A Case of Antibody Recognition: Variants of an Fv Against Q10081

A glutamate at the end of a helix, just before a serine-rich loop, marks the site examined here on the target, the protein with UniProt accession Q10081. The binder is an antibody Fv. Every structure and every effect described is computed rather than measured.

Target sequence: MSNLEFVYKYFNSLDVKELYDIYLLRTNVFVVEQKCAYPEVDEIDLKCGHLMLRNANGKLVAYARLIPEQQQTVRIGRVVVDPDERKNGYGRKLMLQALETSKQEFSSSKTFVLSSQEYAQPLYRSVGFKKCSDAYLEDGIPHVEMRLEL

Starting Fv: VH: EVQLLESGGGLVQPGGSLRLSCAASGFTFSSYAMSWVRQAPGKGLEWVSIISGSGDSTYYADSVKGRFTISRDNSKNTLYLQMNSLRAEDTAVYYCARTEDTGYTYYHMDVWGQGTTVTVSS VL: QAVLTQPASLSASPGASASLTCTLRSGINVGTYRIYWYQQKPGSPPQYLLRYKSDSDEQQGSGVPSRFSGSKDASANAGILLISGLQSEDEADYYCMIWYSLAWVFGGGTKLTVL

In silico complex, binder last:
Amino acid sequence: MSNLEFVYKYFNSLDVKELYDIYLLRTNVFVVEQKCAYPEVDEIDLKCGHLMLRNANGKLVAYARLIPEQQQTVRIGRVVVDPDERKNGYGRKLMLQALETSKQEFSSSKTFVLSSQEYAQPLYRSVGFKKCSDAYLEDGIPHVEMRLEL
Amino acid sequence: EVQLLESGGGLVQPGGSLRLSCAASGFTFSSYAMSWVRQAPGKGLEWVSIISGSGDSTYYADSVKGRFTISRDNSKNTLYLQMNSLRAEDTAVYYCARTEDTGYTYYHMDVWGQGTTVTVSS
Amino acid sequence: QAVLTQPASLSASPGASASLTCTLRSGINVGTYRIYWYQQKPGSPPQYLLRYKSDSDEQQGSGVPSRFSGSKDASANAGILLISGLQSEDEADYYCMIWYSLAWVFGGGTKLTVL
């Protein structure tokens, strides 16, 4: 299925419709579906890259944000697939593209990290991430840090 | 006027060493990443190394790793390339070039020096 | 397999257009990469022309005429440098470049002849 389009923009390059689509997808999944009680929209959004996957109809079907951190590290966060678009392999496609885009847009990056809920670890392992911490609570929900080194 | 001026090239035997310098003027040197790019006679461009504006991050082409060391002295506005264990294939014109250092992204090399010639020959 | 492949030479007439290609290795998607273009005339260092990732992420070098432009051909996995209204001074070597695997990588260059 080749009519997919990845769009990457740093915050200041987003148009208002893109921002609307991103927040609609994130809030519907993280706040409404998953009932996660933590700040969904935060100031990190102002200082990071936004990776969008759109289908042929222009629908935003998957998203991640790419956050430059110190020590040549990029954090991948807010990884989400539209509930109606699951079972199409978009999570893995998104993660592979997030890695490739991070290497391009954050030229010195050697290390990629994310904070994973238990259920998502298999996805991240499938693209080369390895667990690198014990479980910890984030807003009352168990997470682990996962890392990929180049 | 932004200027980059390379020096230190010359004739050297295989296995020898040379140190190249690039004197910078007309801009805030520490705000820019710096690269070395070389071009063998009649051949294309080959990137050699880059160093961040602060000097904290360095990267090398596979062809020179372990033999070449890039460094800078921001108090003297000078970029260096220490070349050890030189080989015939290192024969080239060596250019220094600057790139704006945003702290996380490198873009094009906007200003280039005129180059200094290194010849590695018995 | 080279990361970037450029044809060794290209000829075009004054006033015509030249389309210079920069093809990425299979497995490297041109859509992800910012393609940088440089011009080099004999005896001189290279000069930056422009970069292109998408219509919303492109930049023309200072003093570079608007007849130079960048684009991509996704089906060919290639970046494109278009030079319209060719002039004799456009005769030069042209290099593409990307940031790939923690390194700048140049293509082999194309010698453009204006006949």

Numbering runs sequentially along each chain. Binder residues are labelled VH or VL, and all others belong to the target. The glutamate, Glu105, forms salt bridges with VL Arg34 and VL Lys53, with the like charge of VL Asp57 nearby. Further back along the helix, VL Thr32 hydrogen-bonds to Gln97 and VL Tyr33 to Glu100. CDR-H2, CDR-H3 and CDR-L3 meet the loop from Phe106 to Lys110. Each mutant is made from, and compared with, the parent sequence, meaning the best design so far.

1. The changes VH I50V and VL L102F together have no expected effect on affinity. In CDR-L3, VL Leu102 rests against Lys110, and phenylalanine reaches Lys103 and Leu150 as well. VH position 50 makes no lasting target contact with either side chain. Losses elsewhere, including a hydrogen bond from the VL Arg34 backbone to Gln104, may offset the added packing. Neither change is kept.

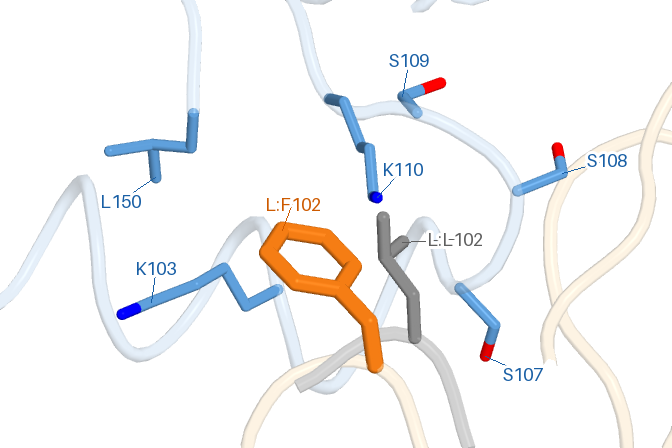
VL L102F near Lys103, Lys110 and Leu150, with the old side chain gray, the new one orange and target residues blue. The close-ups each come from a single predicted structure, whose polar contacts are dashed; the description keeps to bonds found in a majority of the models.

2. When it comes to VL S101T with VL L102F, predicted binding gets better. Where leucine met only Lys110, the ring also lies against Ser108, Ser109 and Leu150, and VH Tyr106 gains a hydrogen bond to Ser108. VL position 101 has no stable contact before or after. Broader coverage of the loop may help, though neither change is tested alone. This mutant becomes the parent sequence.

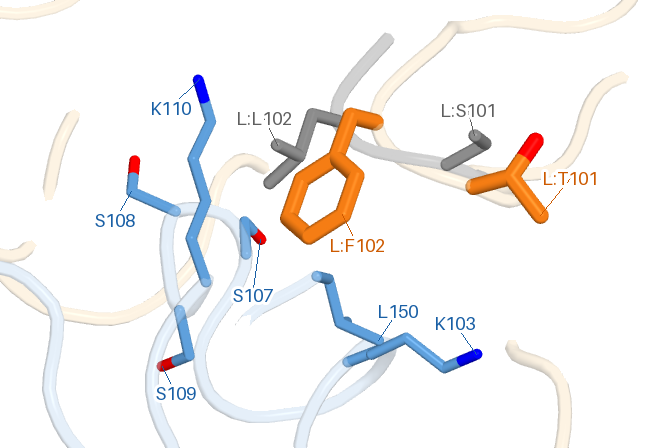
VL L102F and VL S101T beside Lys103, Ser107 to Lys110, and Leu150.

3. On this prediction, VL T32H would make binding far weaker. The CDR-L1 threonine hydrogen-bonds to Gln97 and fits against Glu100, whereas the histidine mutant cannot be placed reliably on the target. A ring may be too bulky so close to the helix, but there are no trustworthy contacts to confirm it. Threonine stays.

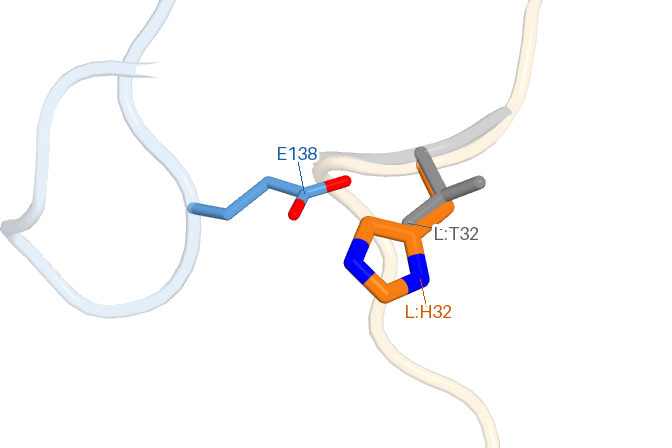
VL T32H, with the old binder laid onto the new pose and target Glu138 drawn.

4. In terms of modelled binding, VL F102E is neither a gain nor a loss. Glutamate keeps the contact with Leu150 but gives up Ser108, Ser109 and Lys110, while CDR-H2 rearranges its hydrogen bonds. The ring's packing therefore seems dispensable, or is compensated elsewhere. The parent sequence stands.

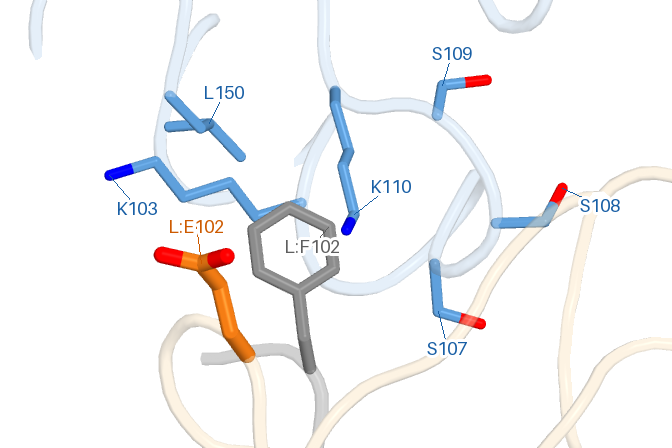
VL F102E beside Ser108, Ser109, Lys110 and Leu150.

5. The predicted affinity of the mutant with VL T101S and VL F102Y comes out slightly ahead. Tyrosine keeps Lys110, trades Ser108 and Leu150 for Lys103, and hydrogen-bonds to the Ser109 backbone. VL Trp99 gains a bond to the Lys103 backbone, although bonds from VH to Gln72 and Ser108 lapse. VL Ser101 makes no persistent contact. Both changes are carried forward.

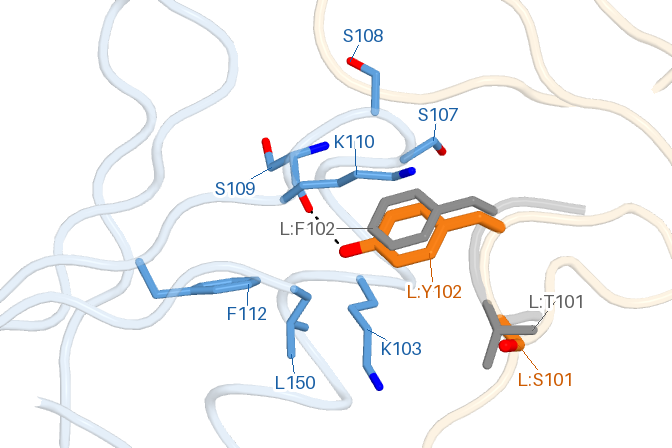
VL F102Y and VL T101S near Lys103, Ser109, Lys110, Phe112 and Leu150.

6. If VL Y102F is introduced, the computed verdict for binding is impairment. This change removes only a hydroxyl. The ring still lies against Lys103 and Lys110, and touches Ser109 and Leu150, but the hydrogen bond to the Ser109 backbone disappears, as does that between VL Trp99 and Lys103. Tyrosine's advantage over phenylalanine thus appears to be polar anchoring to the main chain. Tyrosine is retained.

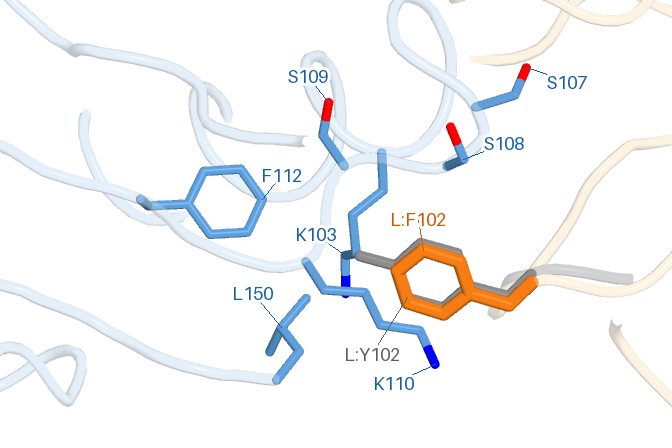
VL Y102F near Lys103, Ser109, Lys110 and Leu150.

7. The expected effect of VL T32S with VL R34V on affinity is strongly detrimental. In the parent sequence, VL Thr32 engages Gln97 and Glu100, and VL Arg34 pairs with Glu105; the mutant has no dependable bound arrangement. Valine cannot form the salt bridge, and serine lacks threonine's methyl group, so either CDR-L1 change could be responsible. Both are discarded.

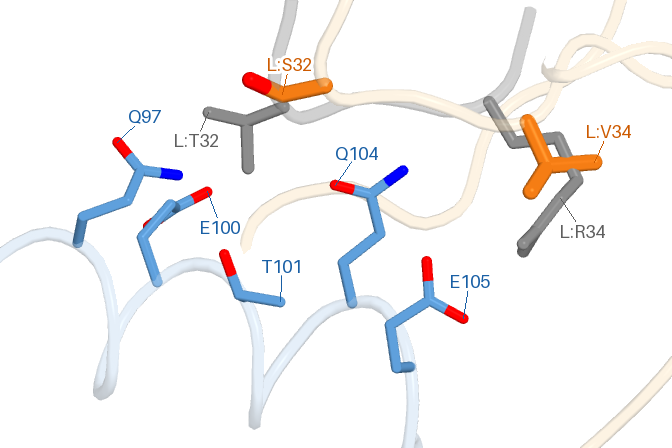
VL T32S and VL R34V along Gln97, Glu100, Thr101, Gln104 and Glu105.

8. With VH E100I and VL E58K, modelled binding to the target gets better. The positions lie in CDR-H3 and CDR-L2, and neither holds a steady contact before or after, so contacts do not explain the gain. One possibility is that a less negative Fv better suits a helix bearing target Glu100 and Glu105. Both changes enter the parent sequence.

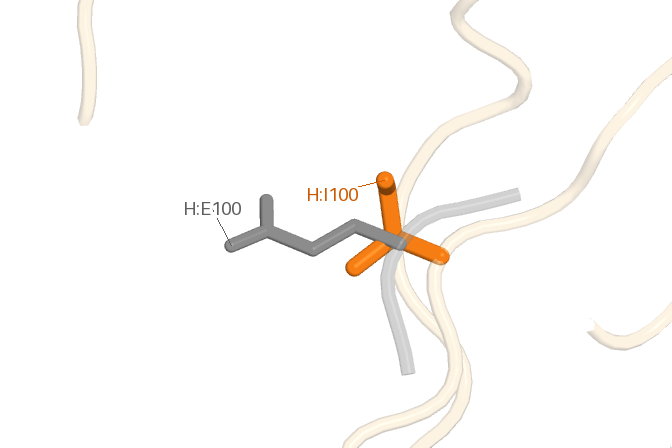
VH E100I, with no target residue close enough to be drawn.

9. As predicted here, VH I100E would make binding slightly weaker. Neither side chain engages the target, though hydrogen bonds shift elsewhere: VL Trp99 loses its bond to the Ser107 backbone, while VH Tyr59 gains one. This isolated reversal suggests a small, indirect contribution from isoleucine, which remains in place.

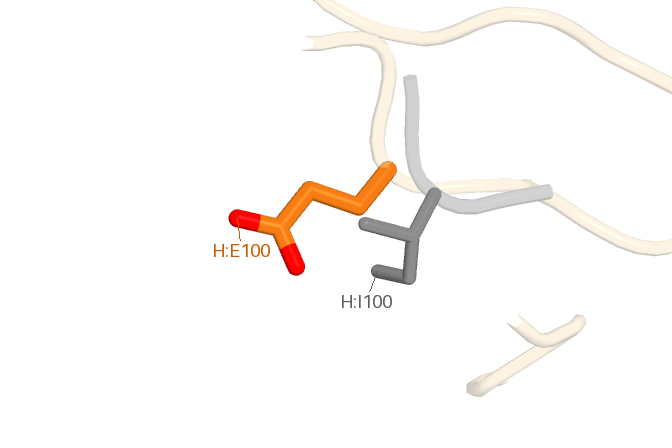
VH I100E, with no target residue within drawing range.

10. For computed binding, VH Y104W is neither a step forward nor a step back. At this CDR-H3 position, either ring lies against Pro68 and Phe106, and the main-chain hydrogen bond with Ser107 persists. The larger indole finds no new partner, and the change is not adopted.

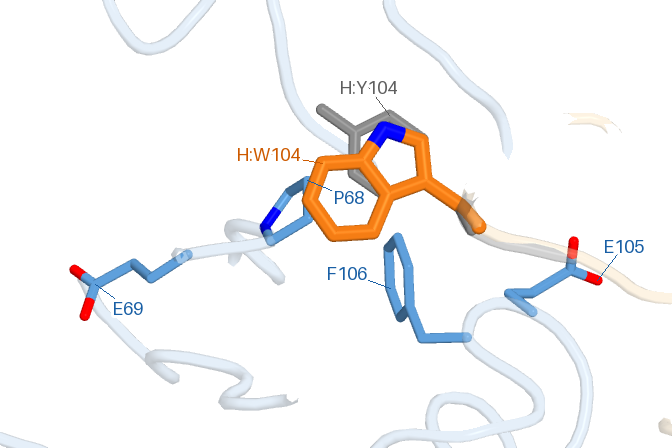
VH Y104W beside Pro68, Glu69, Glu105 and Phe106.

11. Set against the parent sequence, the mutant with VH I50L, VH I100E and VH H108Y comes out behind in predicted affinity. None of these positions contacts the target consistently. Nevertheless, VH Tyr59 loses its bond to Ser108 and its contact with Lys110, and VL Trp99 loses its bond to Lys103. The effect is presumably indirect and cannot be assigned to one change. None is kept.

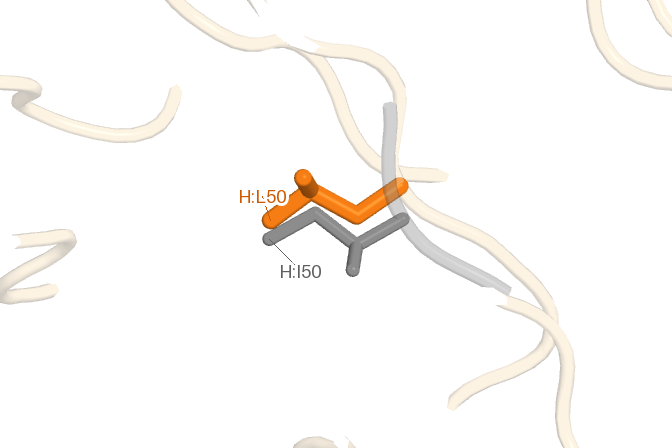
VH I50L, with no target residue near enough to appear.

12. If VL S101N is introduced, the predicted verdict is a slight improvement in binding. Serine has no regular partner on the target, while the longer asparagine just grazes Lys103. So faint a contact offers only a tentative explanation. Asparagine joins the parent sequence.

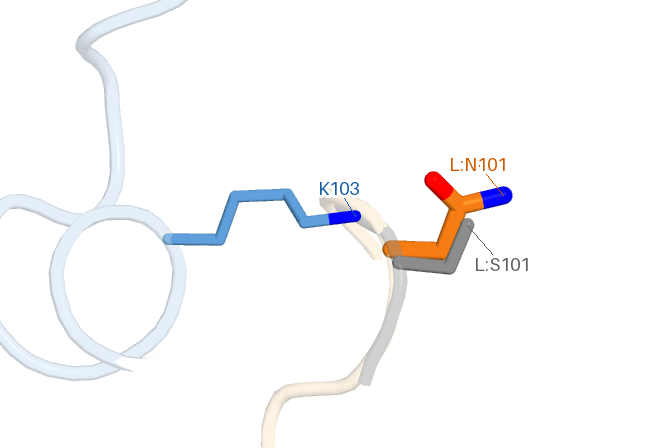
VL S101N next to Lys103.

13. The effect of VH T105H on computed affinity is detrimental. The CDR-H3 threonine rests on Glu105 and hydrogen-bonds to its backbone. Histidine preserves this and adds bonds to Ser107 and the Gln104 backbone, but VH Tyr104 leaves Pro68, VH Tyr106 loses a bond to Ser108, and VL Tyr102 comes away from Ser107. The larger residue seems to gain its contacts at its neighbours' expense. Threonine is retained.

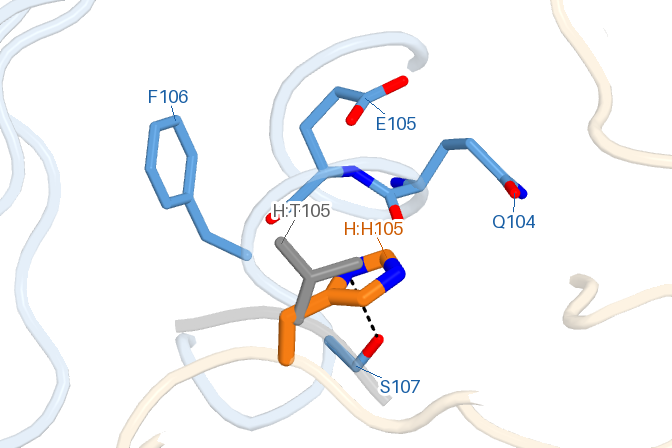
VH T105H against Gln104, Glu105, Phe106 and Ser107.

14. When VH I50L, VH I100E and VL N101S are combined, predicted binding stays about where it was. The changed VH positions remain without stable contacts, and the brush with Lys103 is lost. VH Ser57 gains a bond to Gln72 as other VH contacts with Ser108 and Lys110 fall away. Undoing two slight gains costs nothing evident here, a reason to read them cautiously. The parent sequence is unchanged.

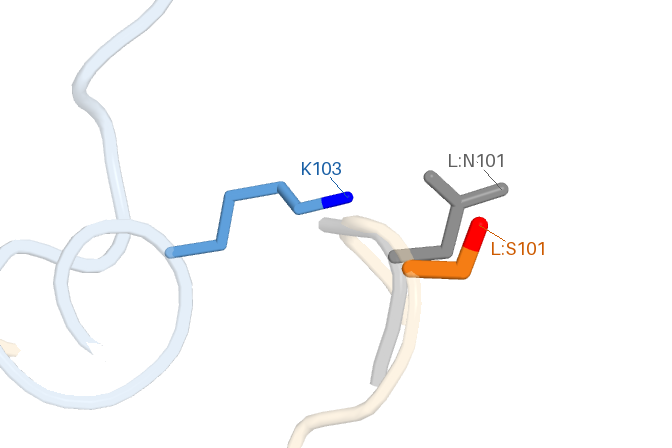
VL N101S next to Lys103.

15. On this prediction, VH Y59T would make binding slightly stronger. The CDR-H2 tyrosine lies against Ser108 and Lys110 and hydrogen-bonds to the Ser108 backbone, whereas threonine scarcely reaches Lys110. The contacts do not account for the gain, but it suggests that those of the tyrosine are expendable. Threonine is carried forward.

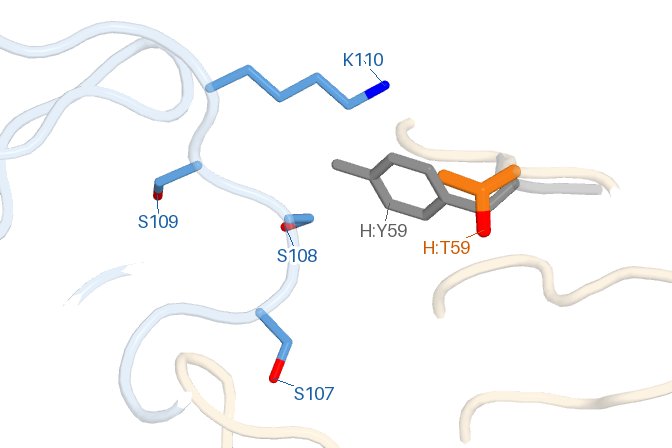
VH Y59T beside Ser107, Ser108, Ser109 and Lys110.

16. In terms of expected binding, VH T59Y with VH I100E and VL K58E is a step backward. Tyrosine recovers its contacts with Ser108 and Lys110, and neither glutamate finds a lasting partner. The loss cannot be apportioned, but it agrees with mutants 8, 9 and 15. These reversions are dropped.

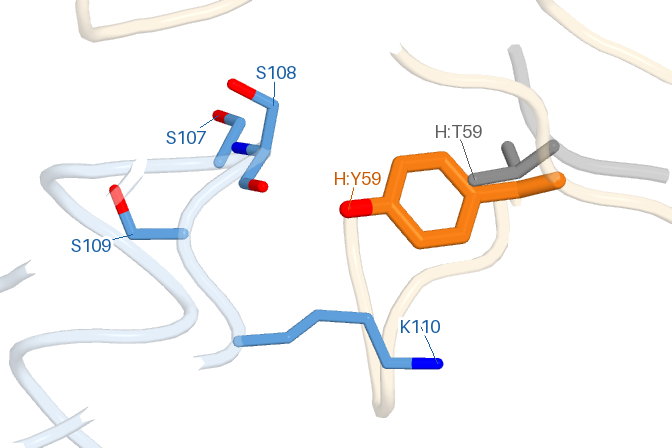
VH T59Y beside the target loop from Ser107 to Lys110.

17. The modelled affinity of the mutant with VL T32Y and VL Y102S comes out far behind. VL Tyr32 lies against Gln97 and Glu100 without threonine's hydrogen bond. VL Ser102 only skims Ser109 and Leu150, giving up tyrosine's broad packing and backbone bond. The bond from VL Tyr33 to Glu100 and the salt bridge from VL Lys53 to Glu105 also vanish. With both helix and loop contacts disturbed, neither change can be singled out, and neither is kept.

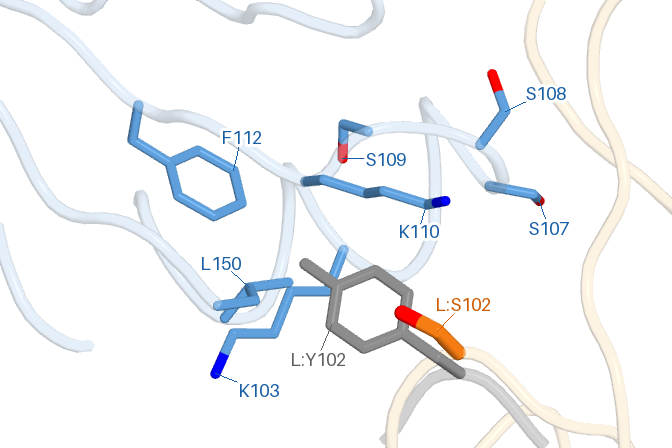
VL Y102S near Lys103, Ser107, Ser109, Lys110 and Leu150.

18. If VH Y104V is introduced, the computed verdict for binding is essentially no change. Valine loses the ring's contacts with Pro68 and Phe106 but preserves the main-chain hydrogen bond with Ser107. Since tyrosine, tryptophan and valine fare alike, the backbone probably matters more here than the side chain. Tyrosine stays.

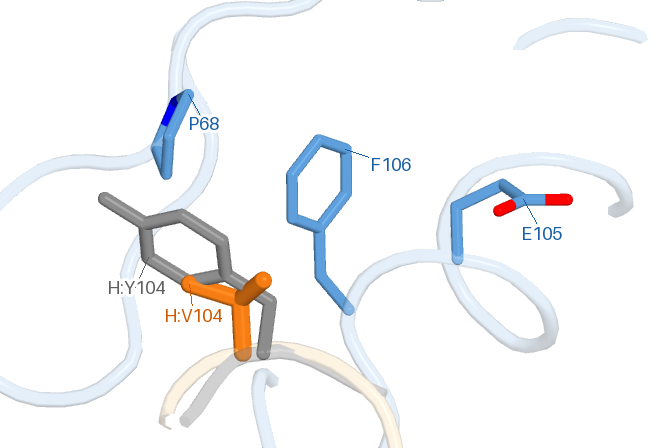
VH Y104V beside Pro68, Glu105 and Phe106.

The best design overall is mutant 15, which differs from the start by VH Y59T, VH E100I, VL E58K, VL S101N and VL L102Y. It is predicted to bind far better than the starting Fv, and its interface is modelled with confidence.

Final Fv: VH: EVQLLESGGGLVQPGGSLRLSCAASGFTFSSYAMSWVRQAPGKGLEWVSIISGSGDSTTYADSVKGRFTISRDNSKNTLYLQMNSLRAEDTAVYYCARTIDTGYTYYHMDVWGQGTTVTVSS VL: QAVLTQPASLSASPGASASLTCTLRSGINVGTYRIYWYQQKPGSPPQYLLRYKSDSDKQQGSGVPSRFSGSKDASANAGILLISGLQSEDEADYYCMIWYNYAWVFGGGTKLTVL

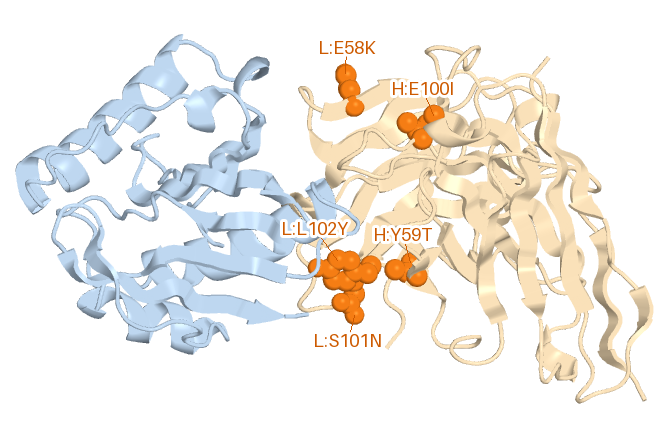
The whole final complex, with the target pale blue, the binder pale orange and the side chains that differ from the start as orange spheres.

The predictions favor a binder that holds the helix through polar side chains and the adjoining loop through backbone hydrogen bonds and packing. On the helix, this means a small, hydroxyl-bearing VL Thr32 at Gln97, VL Tyr33 at Glu100, and the positive charges of VL Arg34 and VL Lys53 at Glu105. At the loop, VL position 102 does best with tyrosine, whose ring spreads across the surface while its hydroxyl reaches the Ser109 backbone. A compact VH Thr105 meets the Glu105 backbone, and VL Trp99 and VH Tyr106, neither of them varied, engage Ser107. VH position 104 keeps its main-chain bond to Ser107 with an aromatic residue or with valine.

At the margins, the predictions slightly favor VH Thr59, VH Ile100 and VL Asn101, and support VL Lys58 only in combination. They disfavor histidine at VH position 105 and loss of the VL Tyr102 hydroxyl. Above all, they warn against disturbing CDR-L1: every mutant that replaces VL Thr32 fares far worse, although only histidine is tested there alone.